# Designing a minibinder for mouse acyl-coenzyme A thioesterase 13

Target sequence: MSSMTQNLREVMKVMFKVPGFDRVLEKVTLVSAAPEKLICEMKVEEQHTNKLGTLHGGLTATLVDSISTMALMCTERGAPGVSVDMNITYMSPAKIGEEIVITAHILKQGKTLAFASVDLTNKTTGKLIAQGRHTKHLGN

Starting binder: SVKDVVLMQLKFYAKMFKRADKDIYNLFMEARSKVSKLDDLNDMIAIVKKYIKKVEKLNSPYKQRAVYQLKAVVKYIEENL

Co-folded model of the target and the binder:
Amino acid sequence: MSSMTQNLREVMKVMFKVPGFDRVLEKVTLVSAAPEKLICEMKVEEQHTNKLGTLHGGLTATLVDSISTMALMCTERGAPGVSVDMNITYMSPAKIGEEIVITAHILKQGKTLAFASVDLTNKTTGKLIAQGRHTKHLGN
Amino acid sequence: SVKDVVLMQLKFYAKMFKRADKDIYNLFMEARSKVSKLDDLNDMIAIVKKYIKKVEKLNSPYKQRAVYQLKAVVKYIEENL
């Protein structure tokens, strides 16, 4: 495991414990980190679910938002910026007890805009749960 | 290492303020620069605490959040003494 992955794992633990909405992500663990790619995983537990006991669609959106932003922050020029657009296609459920893999890529980073993708997949089967696109305004 | 985690924390927190409050951004990056030159964890705590006091003197709507973040850095270092 690279030193970048080890260090970011500790940073994420602290960041997700700060008061605020992002504490919903406290069970997310970092698998690997590189400047333009993050891989995380999370076990779906009761607090992550909708009324039917499957991964809440709002939490999926939060994962797309936060993990792509973390991937962007790992780049030299990256900053959290402001979301301009986020598109999420929901393809299959994830049930309590299943593990999901969250893979974020920075697709392009210009001076003003950054474009990211995030895939959520079932860890055991590889099946797509959801795909997201996230466009962020970096500012000056 | 503990130092490397602290440097990454300060950079990530600084990046949160880059657009919102340039003074806080600059203070976090200054703190990071000073910590990068240290090896003793207690010296790092002292530096971060100095920057907490500097942030407390700012007239900024983000002051309380920034102080909380710097205190979280101090707590992380203290937990690894």

All structures here, and all verdicts on binding, are computed rather than measured.

## Helices 1 and 4

What does D4N+Y68D+K71E+A72G do, given that binder Tyr68 rests against target Val18 and Pro19? Predicted binding is about unchanged, so the starting design stays. Asp68 loses those contacts and Gly72 makes none, but helix 1 gains contacts with target Met4 and Met15, which may compensate.

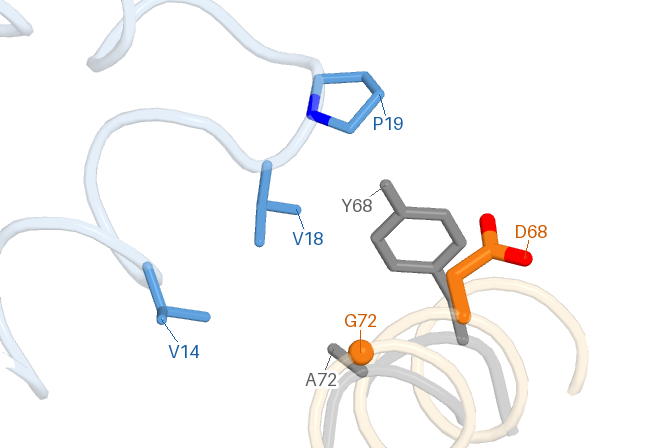
Y68D and A72G, with old side chains in gray, new ones in orange, and target Val14, Val18 and Pro19 in blue. The close-ups each come from a single predicted structure, whose polar contacts are dashed; a bond that most other predictions lack is treated as absent in the text.

Binder Tyr13 touches target Met15, Lys15 hydrogen-bonds to the target backbone, and Met16 meets target Pro80: how does Y13A+K15V+M16F fare? It comes out level in the prediction and is not kept. Ala13 and Phe16 make no lasting contact, but Val15 lies against target Met73 and Pro80. Binder Lys11 now bonds to target Gly78, perhaps standing in for Lys15.

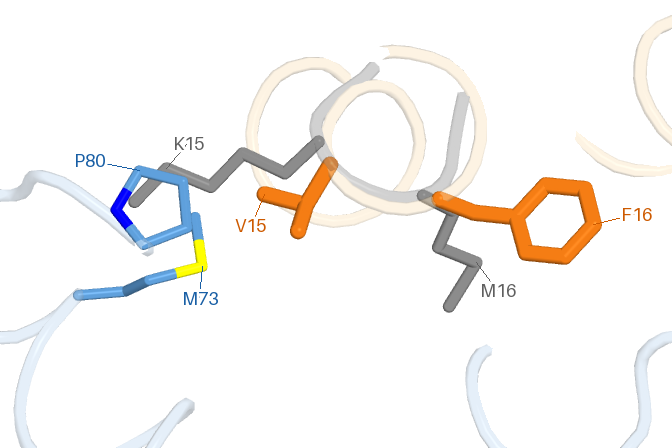
K15V and M16F near target Met73 and Pro80, with the old binder laid onto the new pose.

What follows from M8A+Y13F+A72I+Y76N, when binder Met8 sits against target Asn7, Leu8 and Val11, and Ala72 and Tyr76 graze target Val14? The result is a large predicted loss. The candidate cannot be placed reliably, so its contacts are unknown. Removing methionine's long nonpolar side chain is one plausible cause.

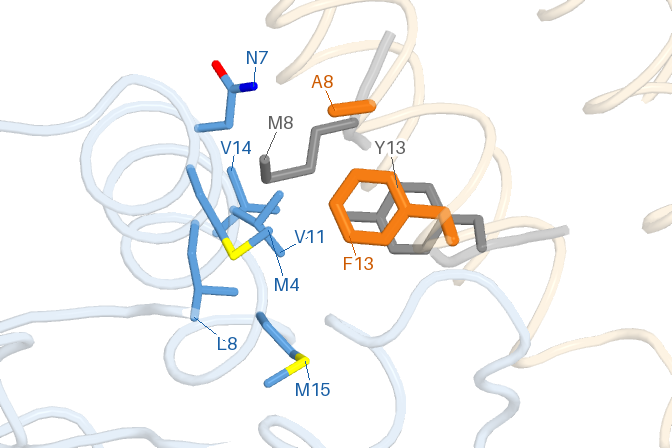
M8A and Y13F with target Asn7, Leu8, Val11 and Met15.

## The periphery

Does K34R+K75E matter, when neither binder lysine holds a target contact? Expected affinity hardly moves, and the pair is dropped. Both new residues also stay off the target, while binder Lys11 forms a salt bridge with target Glu76.

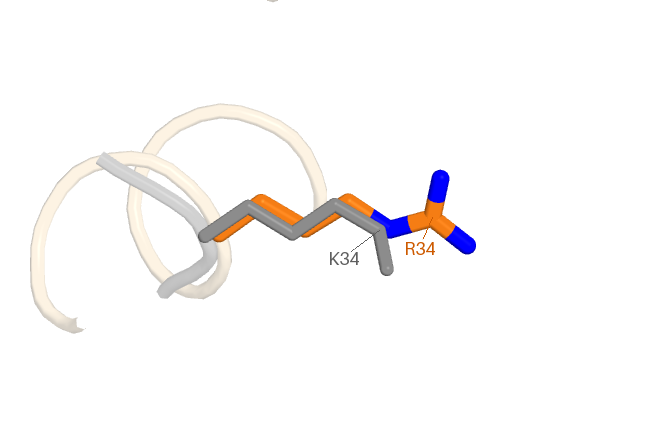
K34R, with no target residue close enough to draw.

Binder Arg65 hydrogen-bonds to the backbone of target Pro19, while Pro61 lies in a loop off the interface: what of P61S+R65K? The prediction is a tie, leaving the starting design in place. Neither new residue engages the target, suggesting that this bond is dispensable.

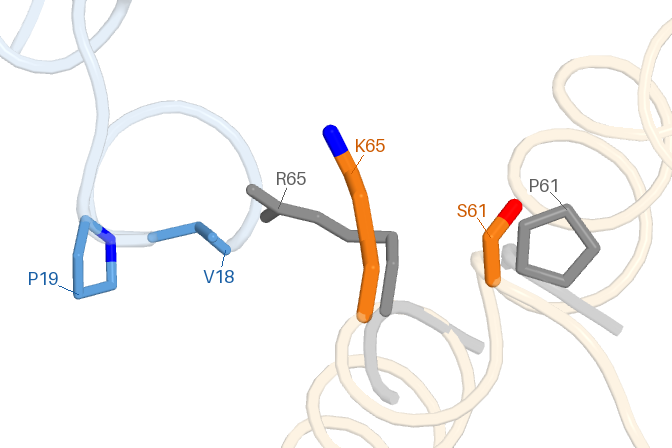
R65K and P61S with target Val18 and Pro19.

## The central face and its supporting helices

In V2T+Y13F+R32Y+K71E, only Tyr13 starts with a target contact, to Met15: what happens? The candidate is predicted to bind slightly more tightly and becomes the best design so far. Phe13 reaches target Val14 as well as Met15. Shedding a hydroxyl may suit this nonpolar patch, though any preference could be small and the substitution is not isolated.

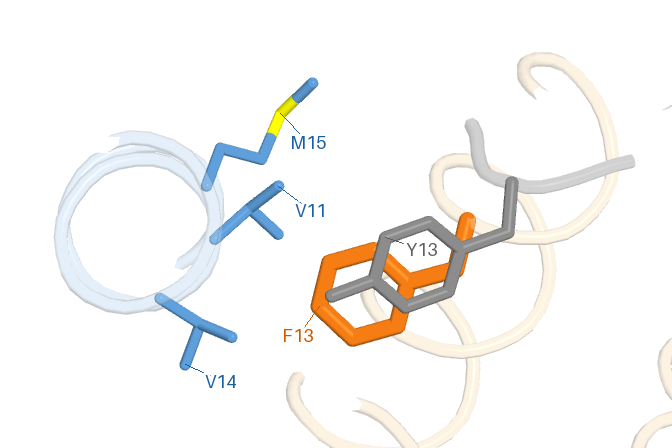
Y13F beside target Val11, Val14 and Met15.

How does K15M+K18T+Y68E+Y76R fare, given that binder Lys15 bonds to the target backbone at Met73 and Gly78, Tyr68 does so at Lys17, and Tyr76 touches target Glu10? It comes out far behind in the prediction. The binder shifts, and its new methionine meets target Met15, Thr69, Met73 and Pro80, while Glu68 loses contact and Arg76 only brushes target Asn7. Loosening helix 4 at both positions may outweigh the new packing.

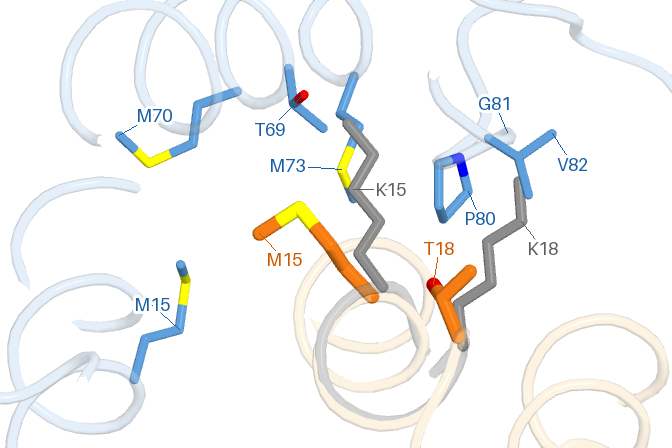
K15M and K18T near target Met73, Pro80 and Val82, with the old binder laid onto the new pose.

What about A31L+S33N+V67I+K75E, at binder positions that do not engage the target? It is expected to reduce affinity and is discarded. The new residues remain off the interface, yet binder Met16, Arg65 and Tyr68 lose interactions. The effect may be indirect, and the contacts do not identify its source.

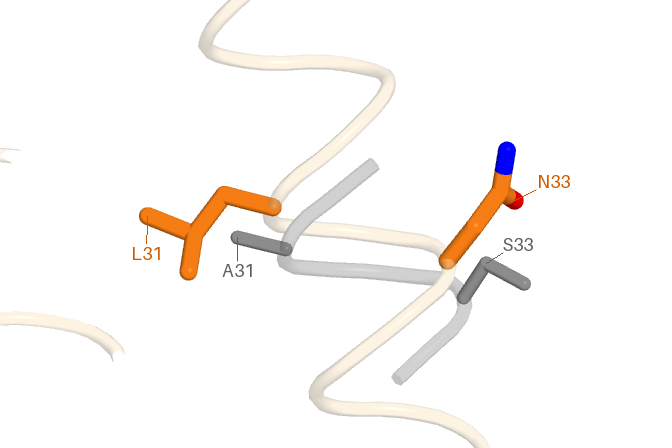
A31L and S33N, with no target residue close enough to draw.

Binder Gln9 lies against target Val11, and Val67 has no target partner: what does Q9L+V67I bring? It brings a large predicted gain and becomes the best design so far. Leu9 spans target Val11 and Val14, and binder Phe13 trades target Val14 for Val18. Replacing a polar amide with a hydrocarbon beside these valines is the likely reason, although Ile67, still off the interface, could contribute.

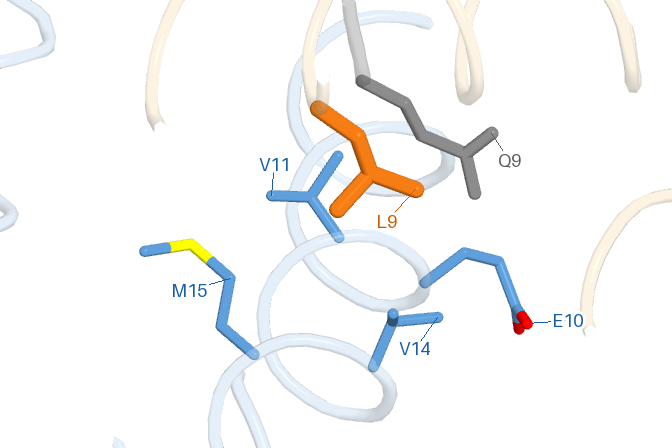
Q9L among target Glu10, Val11, Val14 and Met15.

## The flanks of the central face

What does D4N+M16F+Q69E do, when binder Met16 only skims target Met15, Met73 and Pro80, and Asp4 and Gln69 make similarly faint contacts? It edges ahead in the prediction and is carried forward. Phe16 settles against target Thr69, Met73 and Pro80, and Glu69 against target Val18. Closer packing may help a little, but no single substitution can be credited.

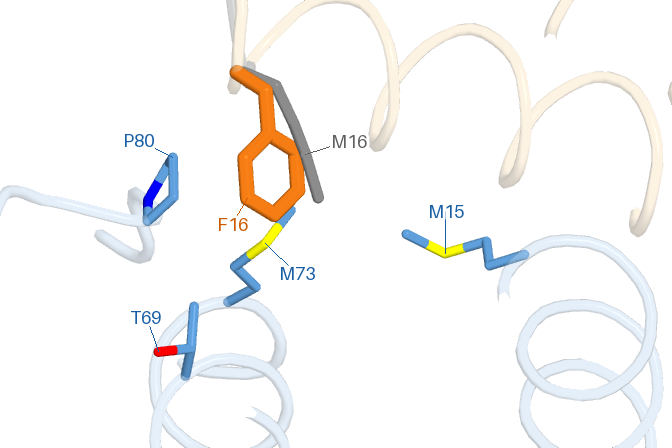
M16F with target Met15, Thr69, Met73 and Pro80.

With Phe16 so placed, binder Phe13 on target Met15 and Val18, and Arg65 salt-bridged to target Asp22, how does F13Y+F16M+R65Q+A72G compare? Predicted affinity is much the same, and the best design so far stands. The salt bridge disappears, but Tyr13 keeps target Met15, and Met16 covers target Met15, Met73 and Pro80. Binder positions 13 and 16 each seem to accept either residue.

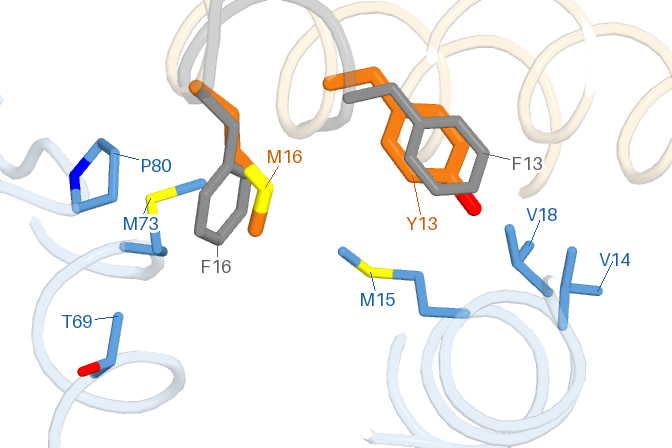
F16M and F13Y with target Met15, Val18, Met73 and Pro80.

What is the effect of S1T+N4H+M8V, where binder Ser1 and Asn4 graze target Asn7, and Met8 spans target Asn7, Leu8 and Val11? The candidate is predicted to bind more weakly. Thr1 and His4 both engage target Asn7, but binder Val8 reaches only target Val11. As with alanine earlier, the side chain may be too short.

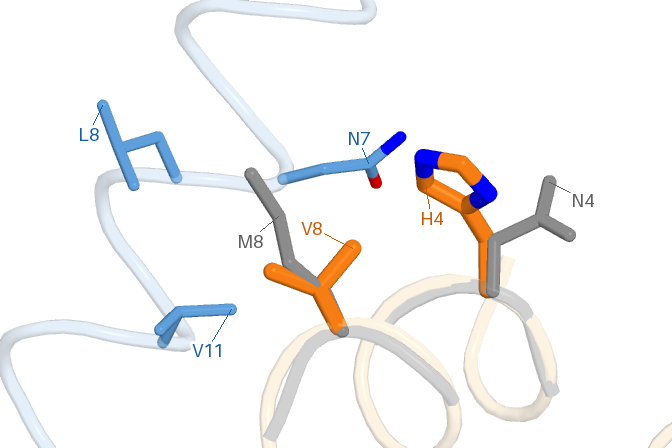
M8V and N4H beside target Asn7, Leu8 and Val11.

Binder Glu69 touches target Val18, while Ile77 is off the interface: does E69Q+I77L change anything? Modelled binding holds steady, and neither substitution is adopted. Gln69 keeps the same contact, so charge there appears unimportant.

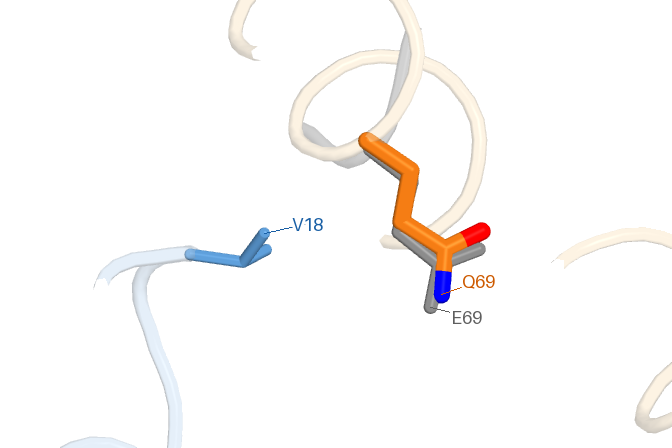
E69Q next to target Val18.

How does F13Y+S33A+Y68D+A72G fare, with binder Phe13 on target Met15 and Val18, and Tyr68 on target Pro19? It draws level in the prediction and is not kept. Tyr13 retains only target Met15, and Asp68 still meets target Pro19. New contacts from binder Val5, Leu9 and Phe12 may offset what is lost.

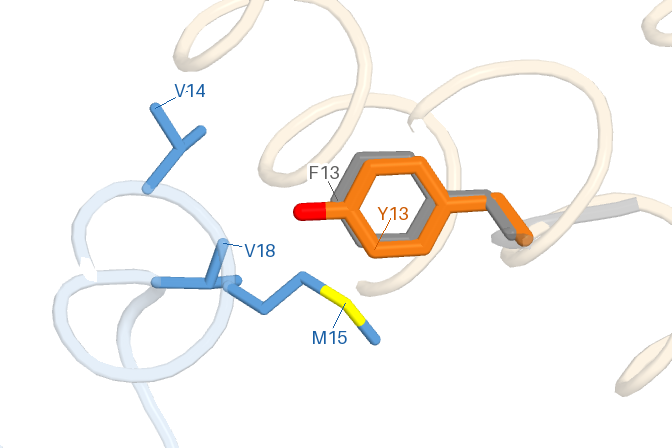
F13Y with target Val14, Met15 and Val18.

## The whole interface

The best design overall carries V2T+D4N+Q9L+Y13F+M16F+R32Y+V67I+Q69E+K71E and is predicted to bind far more tightly than the start.

Final binder: STKNVVLMLLKFFAKFFKRADKDIYNLFMEAYSKVSKLDDLNDMIAIVKKYIKKVEKLNSPYKQRAIYELEAVVKYIEENL

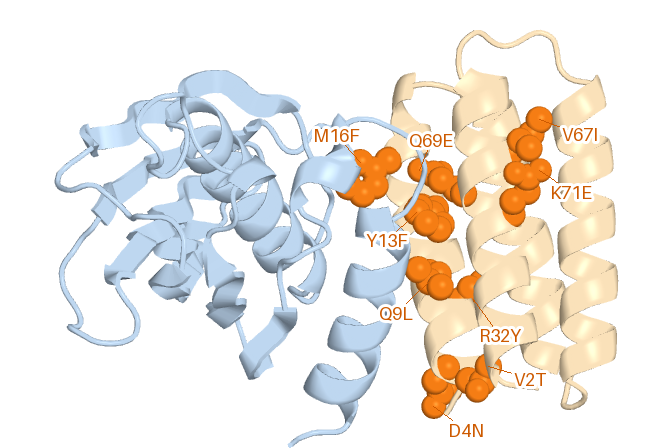
The final complex, with the target pale blue, the binder pale orange and the substituted side chains as orange spheres.

The predictions favor a continuous nonpolar face on binder helix 1. That means a long side chain such as methionine at position 8 for target Leu8 and Val11, and leucine at 9 for target Val11 and Val14. Binder Phe12, never varied, sits among target Leu8, Met15, Met70 and Met73. Phenylalanine or tyrosine serves at binder position 13, and phenylalanine or methionine at 16.

The polar interactions of binder Lys15 and Arg65 appear replaceable, as does the ring of Tyr68. The predictions argue against shortening position 8, against changing Lys15, Lys18, Tyr68 and Tyr76 together, and against assuming that substitutions away from the interface are harmless.